Q: What chemical problem does this site on a Nonomuraea 2OG-Fe(II) oxygenase pose? These are the enzyme and a 68-residue minibinder.

Target: MNDISALLYRGRPQWVTDELLAGLVSESQALRPQAQVGERQFYRRGGDAAAAVAFSAELRGLVEQHVKPAAPTHFCDYLYYDREGDGIDPHVDTEEFPLNVLMMLVHEGEERSSNLVLFPSGGPETATPVPLRPGELVLFRANEIIHARSRLAAGERVHLLTFGFRRAAA

Starting binder: SLFAMYNLMVDAFKNMWANPKTEEGRRNKRLTKELEEAYEAGDDAKTERLLKELWAAYIKEIIERARR

Folding the sequences together gives this model.
Amino acid sequence: MNDISALLYRGRPQWVTDELLAGLVSESQALRPQAQVGERQFYRRGGDAAAAVAFSAELRGLVEQHVKPAAPTHFCDYLYYDREGDGIDPHVDTEEFPLNVLMMLVHEGEERSSNLVLFPSGGPETATPVPLRPGELVLFRANEIIHARSRLAAGERVHLLTFGFRRAAA
Amino acid sequence: SLFAMYNLMVDAFKNMWANPKTEEGRRNKRLTKELEEAYEAGDDAKTERLLKELWAAYIKEIIERARR
């Protein structure tokens, strides 16, 4: 289901069960001490649980309902936003990863004010926050659609799993 | 609204042009300061004009970087 024209998909597929989500949350937290420091975020390549989702027939099938043919890439990262002010500025992804699947794992805090923000037609007035609940994911053309993560409030935490997909080679 | 995303955009402009290498970048750094002053002064017309101008420059830069 797409609520925003820039998103190809938004929702929680039935195969993202509570057990699968809990496994991804558990793996993300186990790997957090190994995460690399980025600009206002931390990141770590996904482990076995994340890889199983990345290369699953279910995720590829979801992507191919909207863009076919498509294939997973090696881009499969946990992203951790753990501090007040963490986020990422408006950007587009490189052409190596034209399709992005972004899954919410953890969103904690009293305010819960940080969101994925899209700029569907590129103007600043078009900025559209996309709130997600744990287990929900979005699919969008990340090398075309400008997107950001708005800054965290004090005490807020946001942990995500992202998957890069590409068009299949000709 | 436009101003609801003000902090996100201004932070991005400051990061993009923190250490400008060109005259255009130095100009955009100055305009970002003018934008902040207009916003604090409540000059909505100037704020909107500068936001749109700086956003256009910012978008040109990020698209160029992404297509490299």
């Amino acid at each position: 289901m797409n609520d925003i024209s820039a998103l190809l998909y938004r929702g929680r597929p039935q195969w993202v069960t509570d057990e699968l989500l809990a496994g991804l949350v558990s793996e993300s937290q186990a790997l957090r001490p190994q995460a690399q420091v980025g600009e206002r975020q931390f990141y770590r390549r996904g482990g076995d649980a994340a890889a199983a989702v990345a290369f699953s027939a279910e995720l590829r099938g979801l992507v191919e309902q909207h863009v076919k043919p498509a294939a997973p890439t090696h881009f499969c990262d946990y992203l951790y936003y753990d501090r007040e002010g963490d986020g990422i500025d408006p950007h587009v992804d490189t052409e190596e990863f034209p399709l992005n699947v972004l899954m919410m794992l953890v969103h904690e805090g009293e305010e819960r004010s940080s969101n994925l923000v899209l700029f569907p037609s590129g103007g600043p007035e078009t900025a559209t926050p996309v709130p997600l609940r744990p287990g929900e994911l979005v699919l969008f053309r990340a090398n075309e659609i400008i997107h950001a993560r708005s800054r965290l409030a004090a005490g807020e935490r946001v942990h995500l799993l992202t998957f890069g997909f590409r068009r299949a080679a000709a | 609204s436009l101003f609801a995303m003000y902090n996100l955009m201004v932070d991005a402009f400051k990061n993009m042009w923190a250490n400008p290498k060109t005259e255009e970048g130095r100009r955009n750094k100055r305009l970002t300061k003018e934008l902040e002053e207009a916003y604090e002064a409540g000059d909505d017309a100037k704020t909107e004009r500068l936001l749109k101008e700086l956003w256009a420059a910012y978008i040109k830069e990020i698209i160029e970087r992404a297509r490299r």

A: The site is mostly loops, mixing hydrophobic side chains with charges and exposed backbone. A binder must cover the greasy parts without stranding polar groups. Every structure here, and every rise, fall or lack of change in affinity, is a computational estimate rather than a measurement.

Q: Each trial mutates the best binder so far, the reference. What do A12->P, I62->A and R67->E do?

A: Predicted affinity decreases sharply, and the pose shifts. P12 still meets the target's D89 and P90, but proline may distort helix 1. In helix 3, A62 loses isoleucine's packing against the target's H91 and I146, while position 67 had little contact to lose.

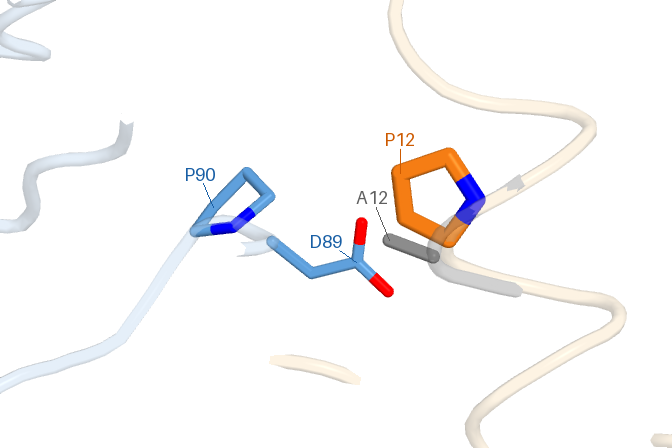
A12->P beside the target's D89 and P90, with the old side chain gray, the new orange and target residues blue. Only one of the repeated predictions is pictured each time, with dashes for its possible hydrogen bonds; the text goes by what most predictions agree on, which may be fewer bonds.

Q: What about L2->F and L8->P?

A: There is a large decrease in predicted affinity. F2, in a loop, keeps leucine's contacts. In helix 1, however, L8 sits against the target's P90, V117, F119 and A148, and proline holds none of them, making it the likelier cause.

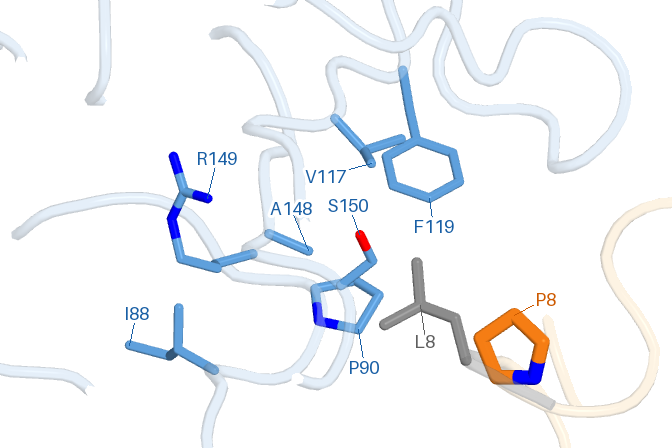
L8->P near the target's P90, V117, F119 and A148.

Q: And L8->F, W55->Y and Y58->F?

A: Predicted affinity decreases steeply. F8 trades the target's V117 for S150. In helix 3, the smaller Y55 loses the target's P90 and I146 and tryptophan's hydrogen bond to the G122 backbone. F58 lacks the hydroxyl that bonds to the P90 backbone. Any of these losses could matter.

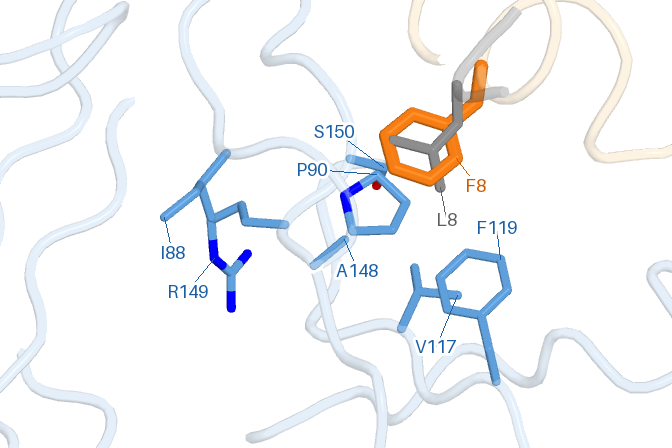
L8->F among the target's P90, V117, F119 and S150.

Q: How do A12->G, N15->Q and A66->L fare?

A: They bring a large decrease in predicted affinity. G12 only grazes the target's D89, and the longer Q15, also in helix 1, swaps a hydrogen bond to D89 for contact with the target's E39. New packing by L66 in helix 3 against the target's V92 apparently cannot compensate.

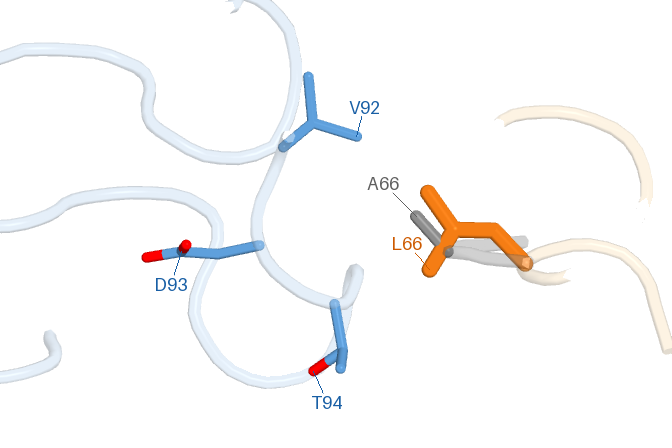
A66->L beside the target's V92, D93 and T94.

Q: What follows from M9->F, A12->N and A66->K?

A: Predicted affinity decreases greatly, and no reliable pose emerges. In the reference, M9 in helix 1 touches the target's P124 and A12 lies against D89 and P90. Larger residues might crowd these spots, but that is conjecture.

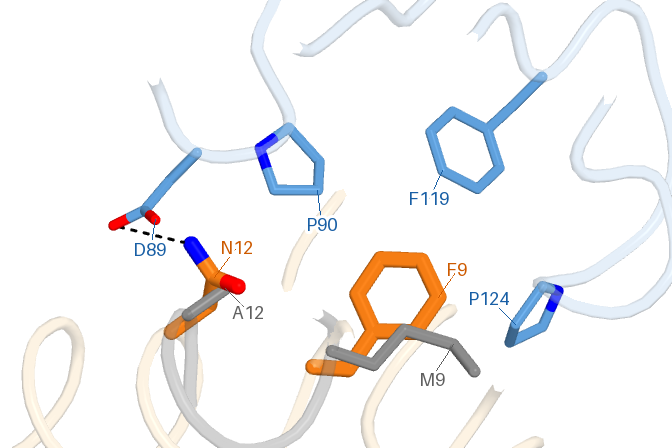
M9->F and A12->N with the target's D89, P90, F119 and P124.

Q: What happens with M5->F and A66->D?

A: Predicted affinity is essentially unchanged, so the reference stays. F5 in helix 1 keeps methionine's contacts with the target's V117 and A127 and adds P129. D66 barely reaches the target, and the binder's I62 loses the target's H91, so small effects may cancel.

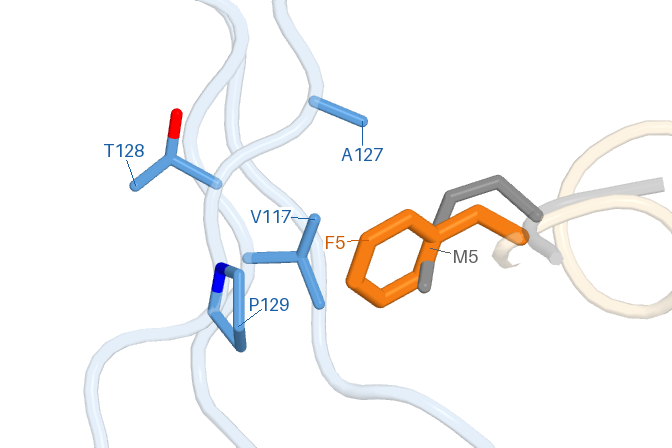
M5->F near the target's V117, A127 and P129.

Q: And M5->F with K52->Y?

A: Predicted affinity increases, and both mutations enter the reference. F5 again reaches the target's P129. In helix 3, lysine only brushes the target's P124 and E125, whereas Y52 packs against both and hydrogen-bonds to E125. Tyrosine plausibly drives the gain, though it is never tried alone.

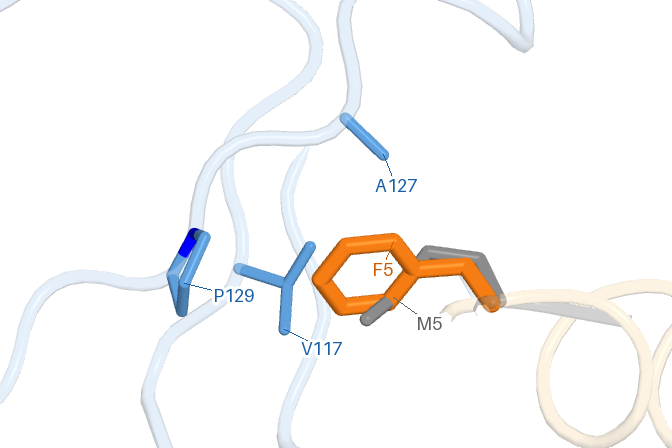
M5->F against the target's V117, A127 and P129.

Q: What about A12->S, W55->D and I59->T?

A: The decrease in predicted affinity is large, with no trustworthy pose. W55 spans the target's P90, F119, P124 and I146, and I59 in helix 3 also covers I146. Small polar replacements probably suit this hydrophobic patch poorly; serine's part is unclear.

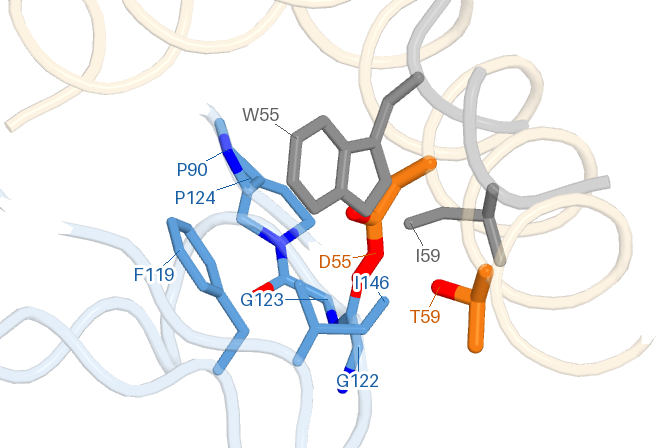
W55->D and I59->T by the target's F119, P124 and I146.

Q: How do D11->P, A12->L and Y58->I turn out?

A: Predicted affinity decreases heavily, and the binding position is uncertain. Proline removes the charge behind helix 1's salt bridge to the target's R151, leucine adds bulk beside the target's D89, and isoleucine cannot make tyrosine's hydrogen bond.

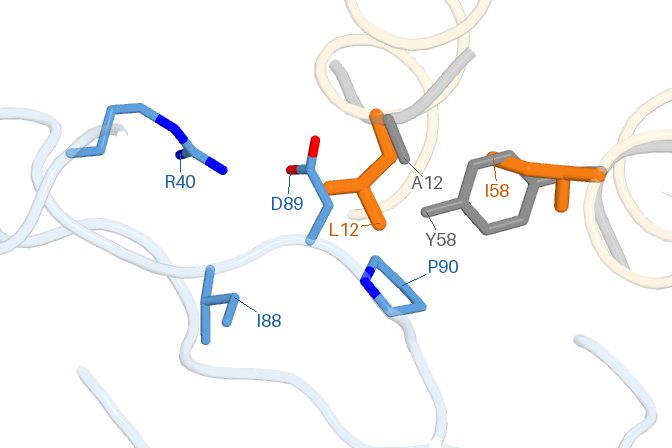
A12->L and Y58->I, overlaid on the reference pose, near the target's D89 and P90.

Q: What do Y52->F and I62->V do?

A: Predicted affinity decreases greatly. F52 keeps its packing but loses the hydrogen bond to the target's E125, and the shorter V62 holds the target's H91 but not I146. The binder's F5 also leaves the target's V117 and A127, suggesting that small deletions can unsettle distant contacts.

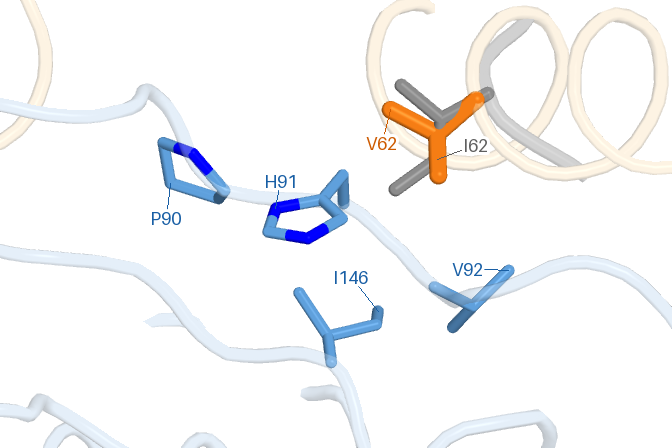
I62->V near the target's H91 and I146.

Q: And M9->L with A12->K?

A: A large decrease in predicted affinity follows, without a dependable pose. Lysine might seem a partner for the target's D89, but may be too long for alanine's spot. Branched leucine could also fit the target's P124 less well than methionine.

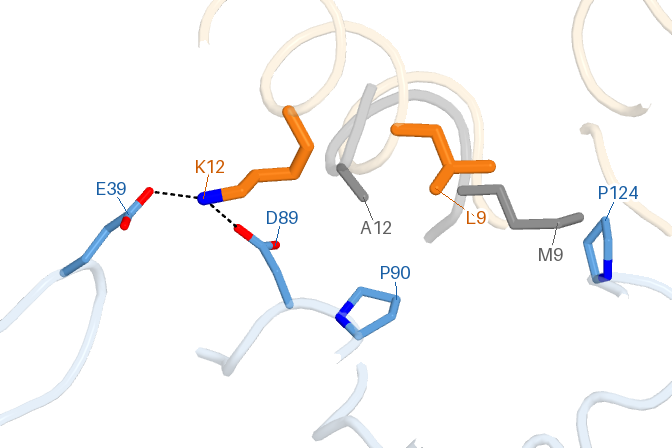
A12->K and M9->L with the target's D89, P90 and P124.

Q: What comes of N15->L and R67->N?

A: Predicted affinity decreases sharply. Leucine cannot replace asparagine's hydrogen bond to the target's D89, and the binder's F5 again slips off the target's V117 and A127. Position 67 makes no lasting contact either way, which points toward position 15.

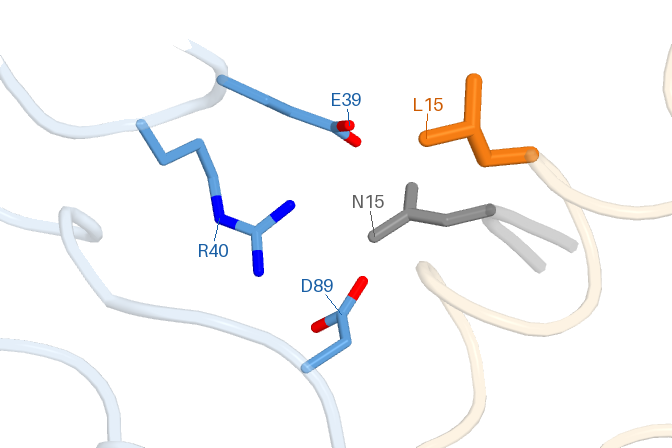
N15->L near the target's E39, R40 and D89.

Q: What about L2->F, A12->K and A66->S?

A: Again predicted affinity decreases greatly, and the pose is unresolved. L2 rests on the target's P124, while A66 is peripheral. The recurrence of K12 suggests crowding near the target's D89, without proving it.

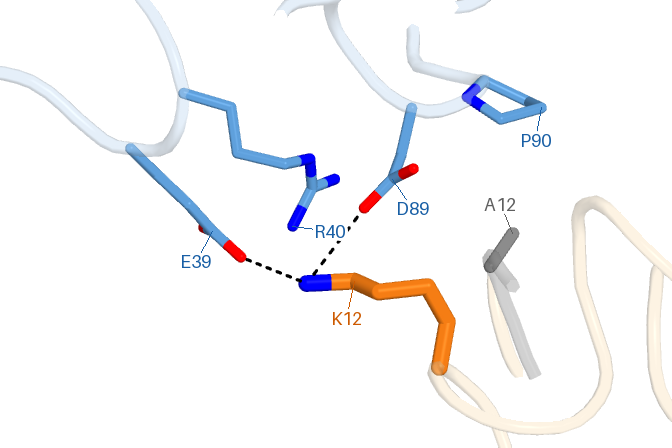
A12->K beside the target's D89 and P90.

Q: How do L8->W, W55->F and Y58->F fare?

A: They give a steep decrease in predicted affinity and no credible pose. Tryptophan may overfill leucine's space by the target's P90 and A148, and neither phenylalanine can donate a hydrogen bond to the target's backbone.

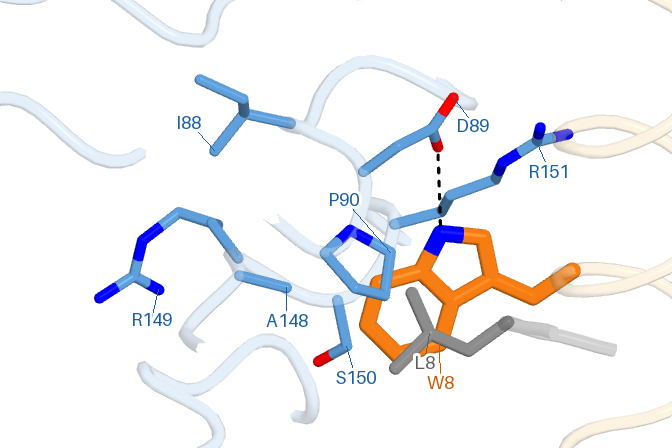
L8->W near the target's P90, A148 and S150.

Q: And F5->L, D11->E and A12->Q?

A: Predicted affinity decreases strongly, leaving the pose in doubt. Leucine offers less surface to the target's P129, glutamate keeps the charge facing the target's R151 but lengthens its reach, and glutamine enlarges position 12. Their effects cannot be separated.

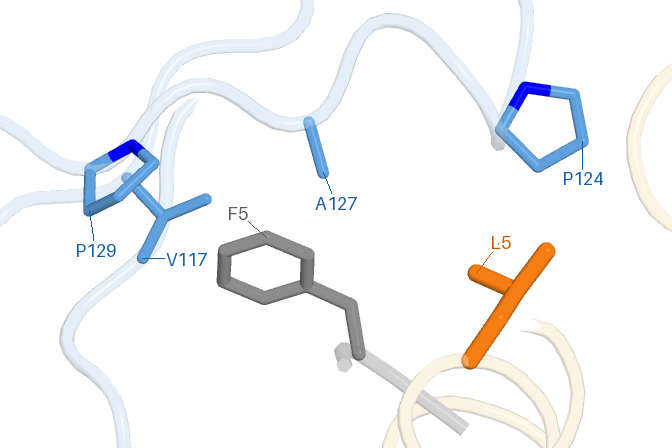
F5->L near the target's V117, A127 and P129.

Q: What happens with D11->S, W55->F and I62->D?

A: The result is a large decrease in predicted affinity, with no convincing placement. Serine gives up the salt bridge to the target's R151, phenylalanine lacks the NH that bonds to the target's G122, and aspartate would put charge beside the target's hydrophobic I146.

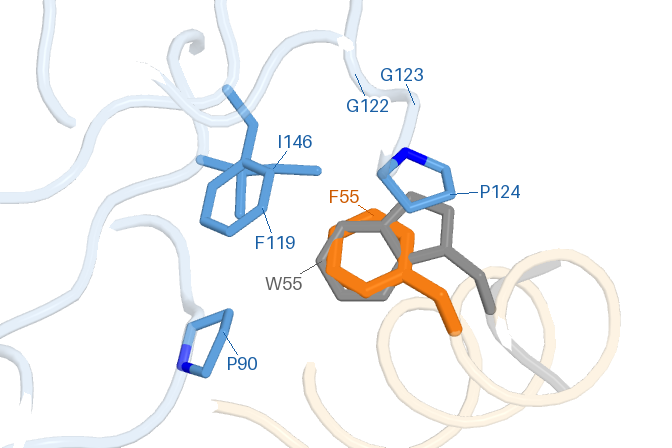
W55->F among the target's P90, F119, G122 and I146.

Q: What about L2->T, L8->F and N15->S?

A: Predicted affinity decreases, though less drastically. T2 touches the target's E125 instead of P124. F8 leaves the target's V117 and F119 for R149 and S150, and S15 seems too short to hydrogen-bond to the target's D89.

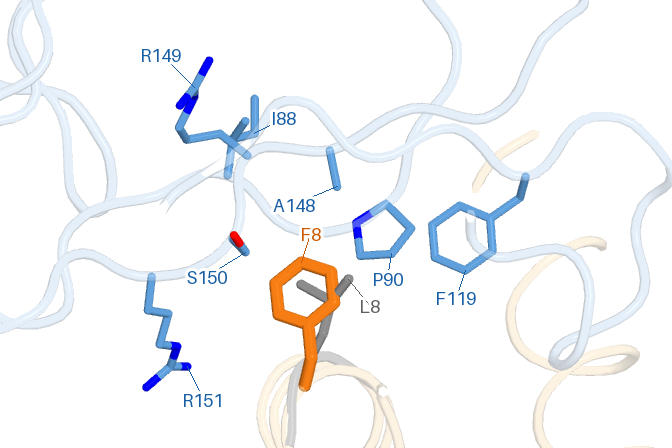
L8->F near the target's P90, A148, R149 and S150.

Q: And N19->Q, L54->V and I59->V?

A: Predicted affinity increases, and all three join the reference. Neither loop position 19 nor position 54 in helix 3 steadily touches the target, before or after. V59 retains the target's I146, and the binder's M9 gains the target's F119. These contacts do not clearly explain the improvement.

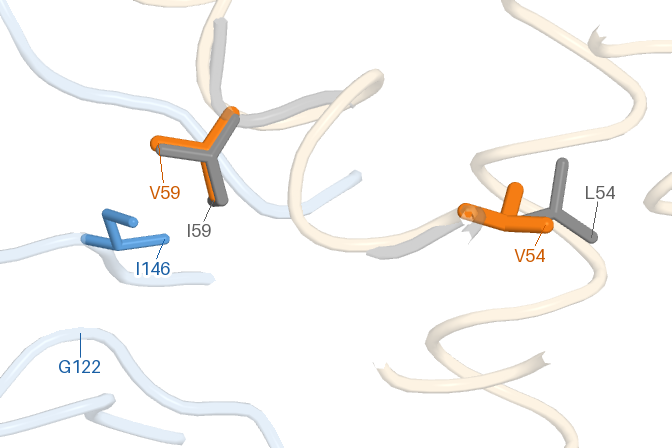
I59->V and L54->V with the target's G122 and I146.

Q: Which design is best overall?

A: This one, carrying M5->F, N19->Q, K52->Y, L54->V and I59->V. Its predicted affinity is far above the starting binder's, and its modelled interface is confident.

Final binder: SLFAFYNLMVDAFKNMWAQPKTEEGRRNKRLTKELEEAYEAGDDAKTERLLYEVWAAYVKEIIERARR

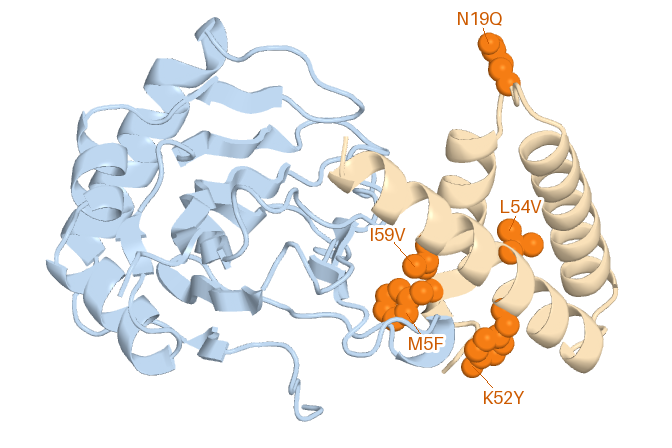
The final complex, with the target pale blue, the binder pale orange and side chains changed from the start as orange spheres.

Q: What does this target want from a binder?

A: The predictions favor hydrophobic packing with well-placed polar links, though grouped mutations leave individual roles inferred. In helix 1, that means phenylalanine or methionine at 5 and leucine at 8 around the target's V117, M9 by the target's P124, and alanine at 12. The binder's D11 pairs with the target's R151, and its N15 with D89.

In helix 3, they favor aromatics that also donate hydrogen bonds: Y52, W55 and Y58, to the target's E125 side chain and G122 and P90 backbones respectively. Valine or isoleucine at 59 and isoleucine at 62 cover the target's I146.

They argue against proline in helix 1, bulkier residues at 8, replacing A12, charge on the hydrophobic patch, and removing those hydrogen-bonding groups.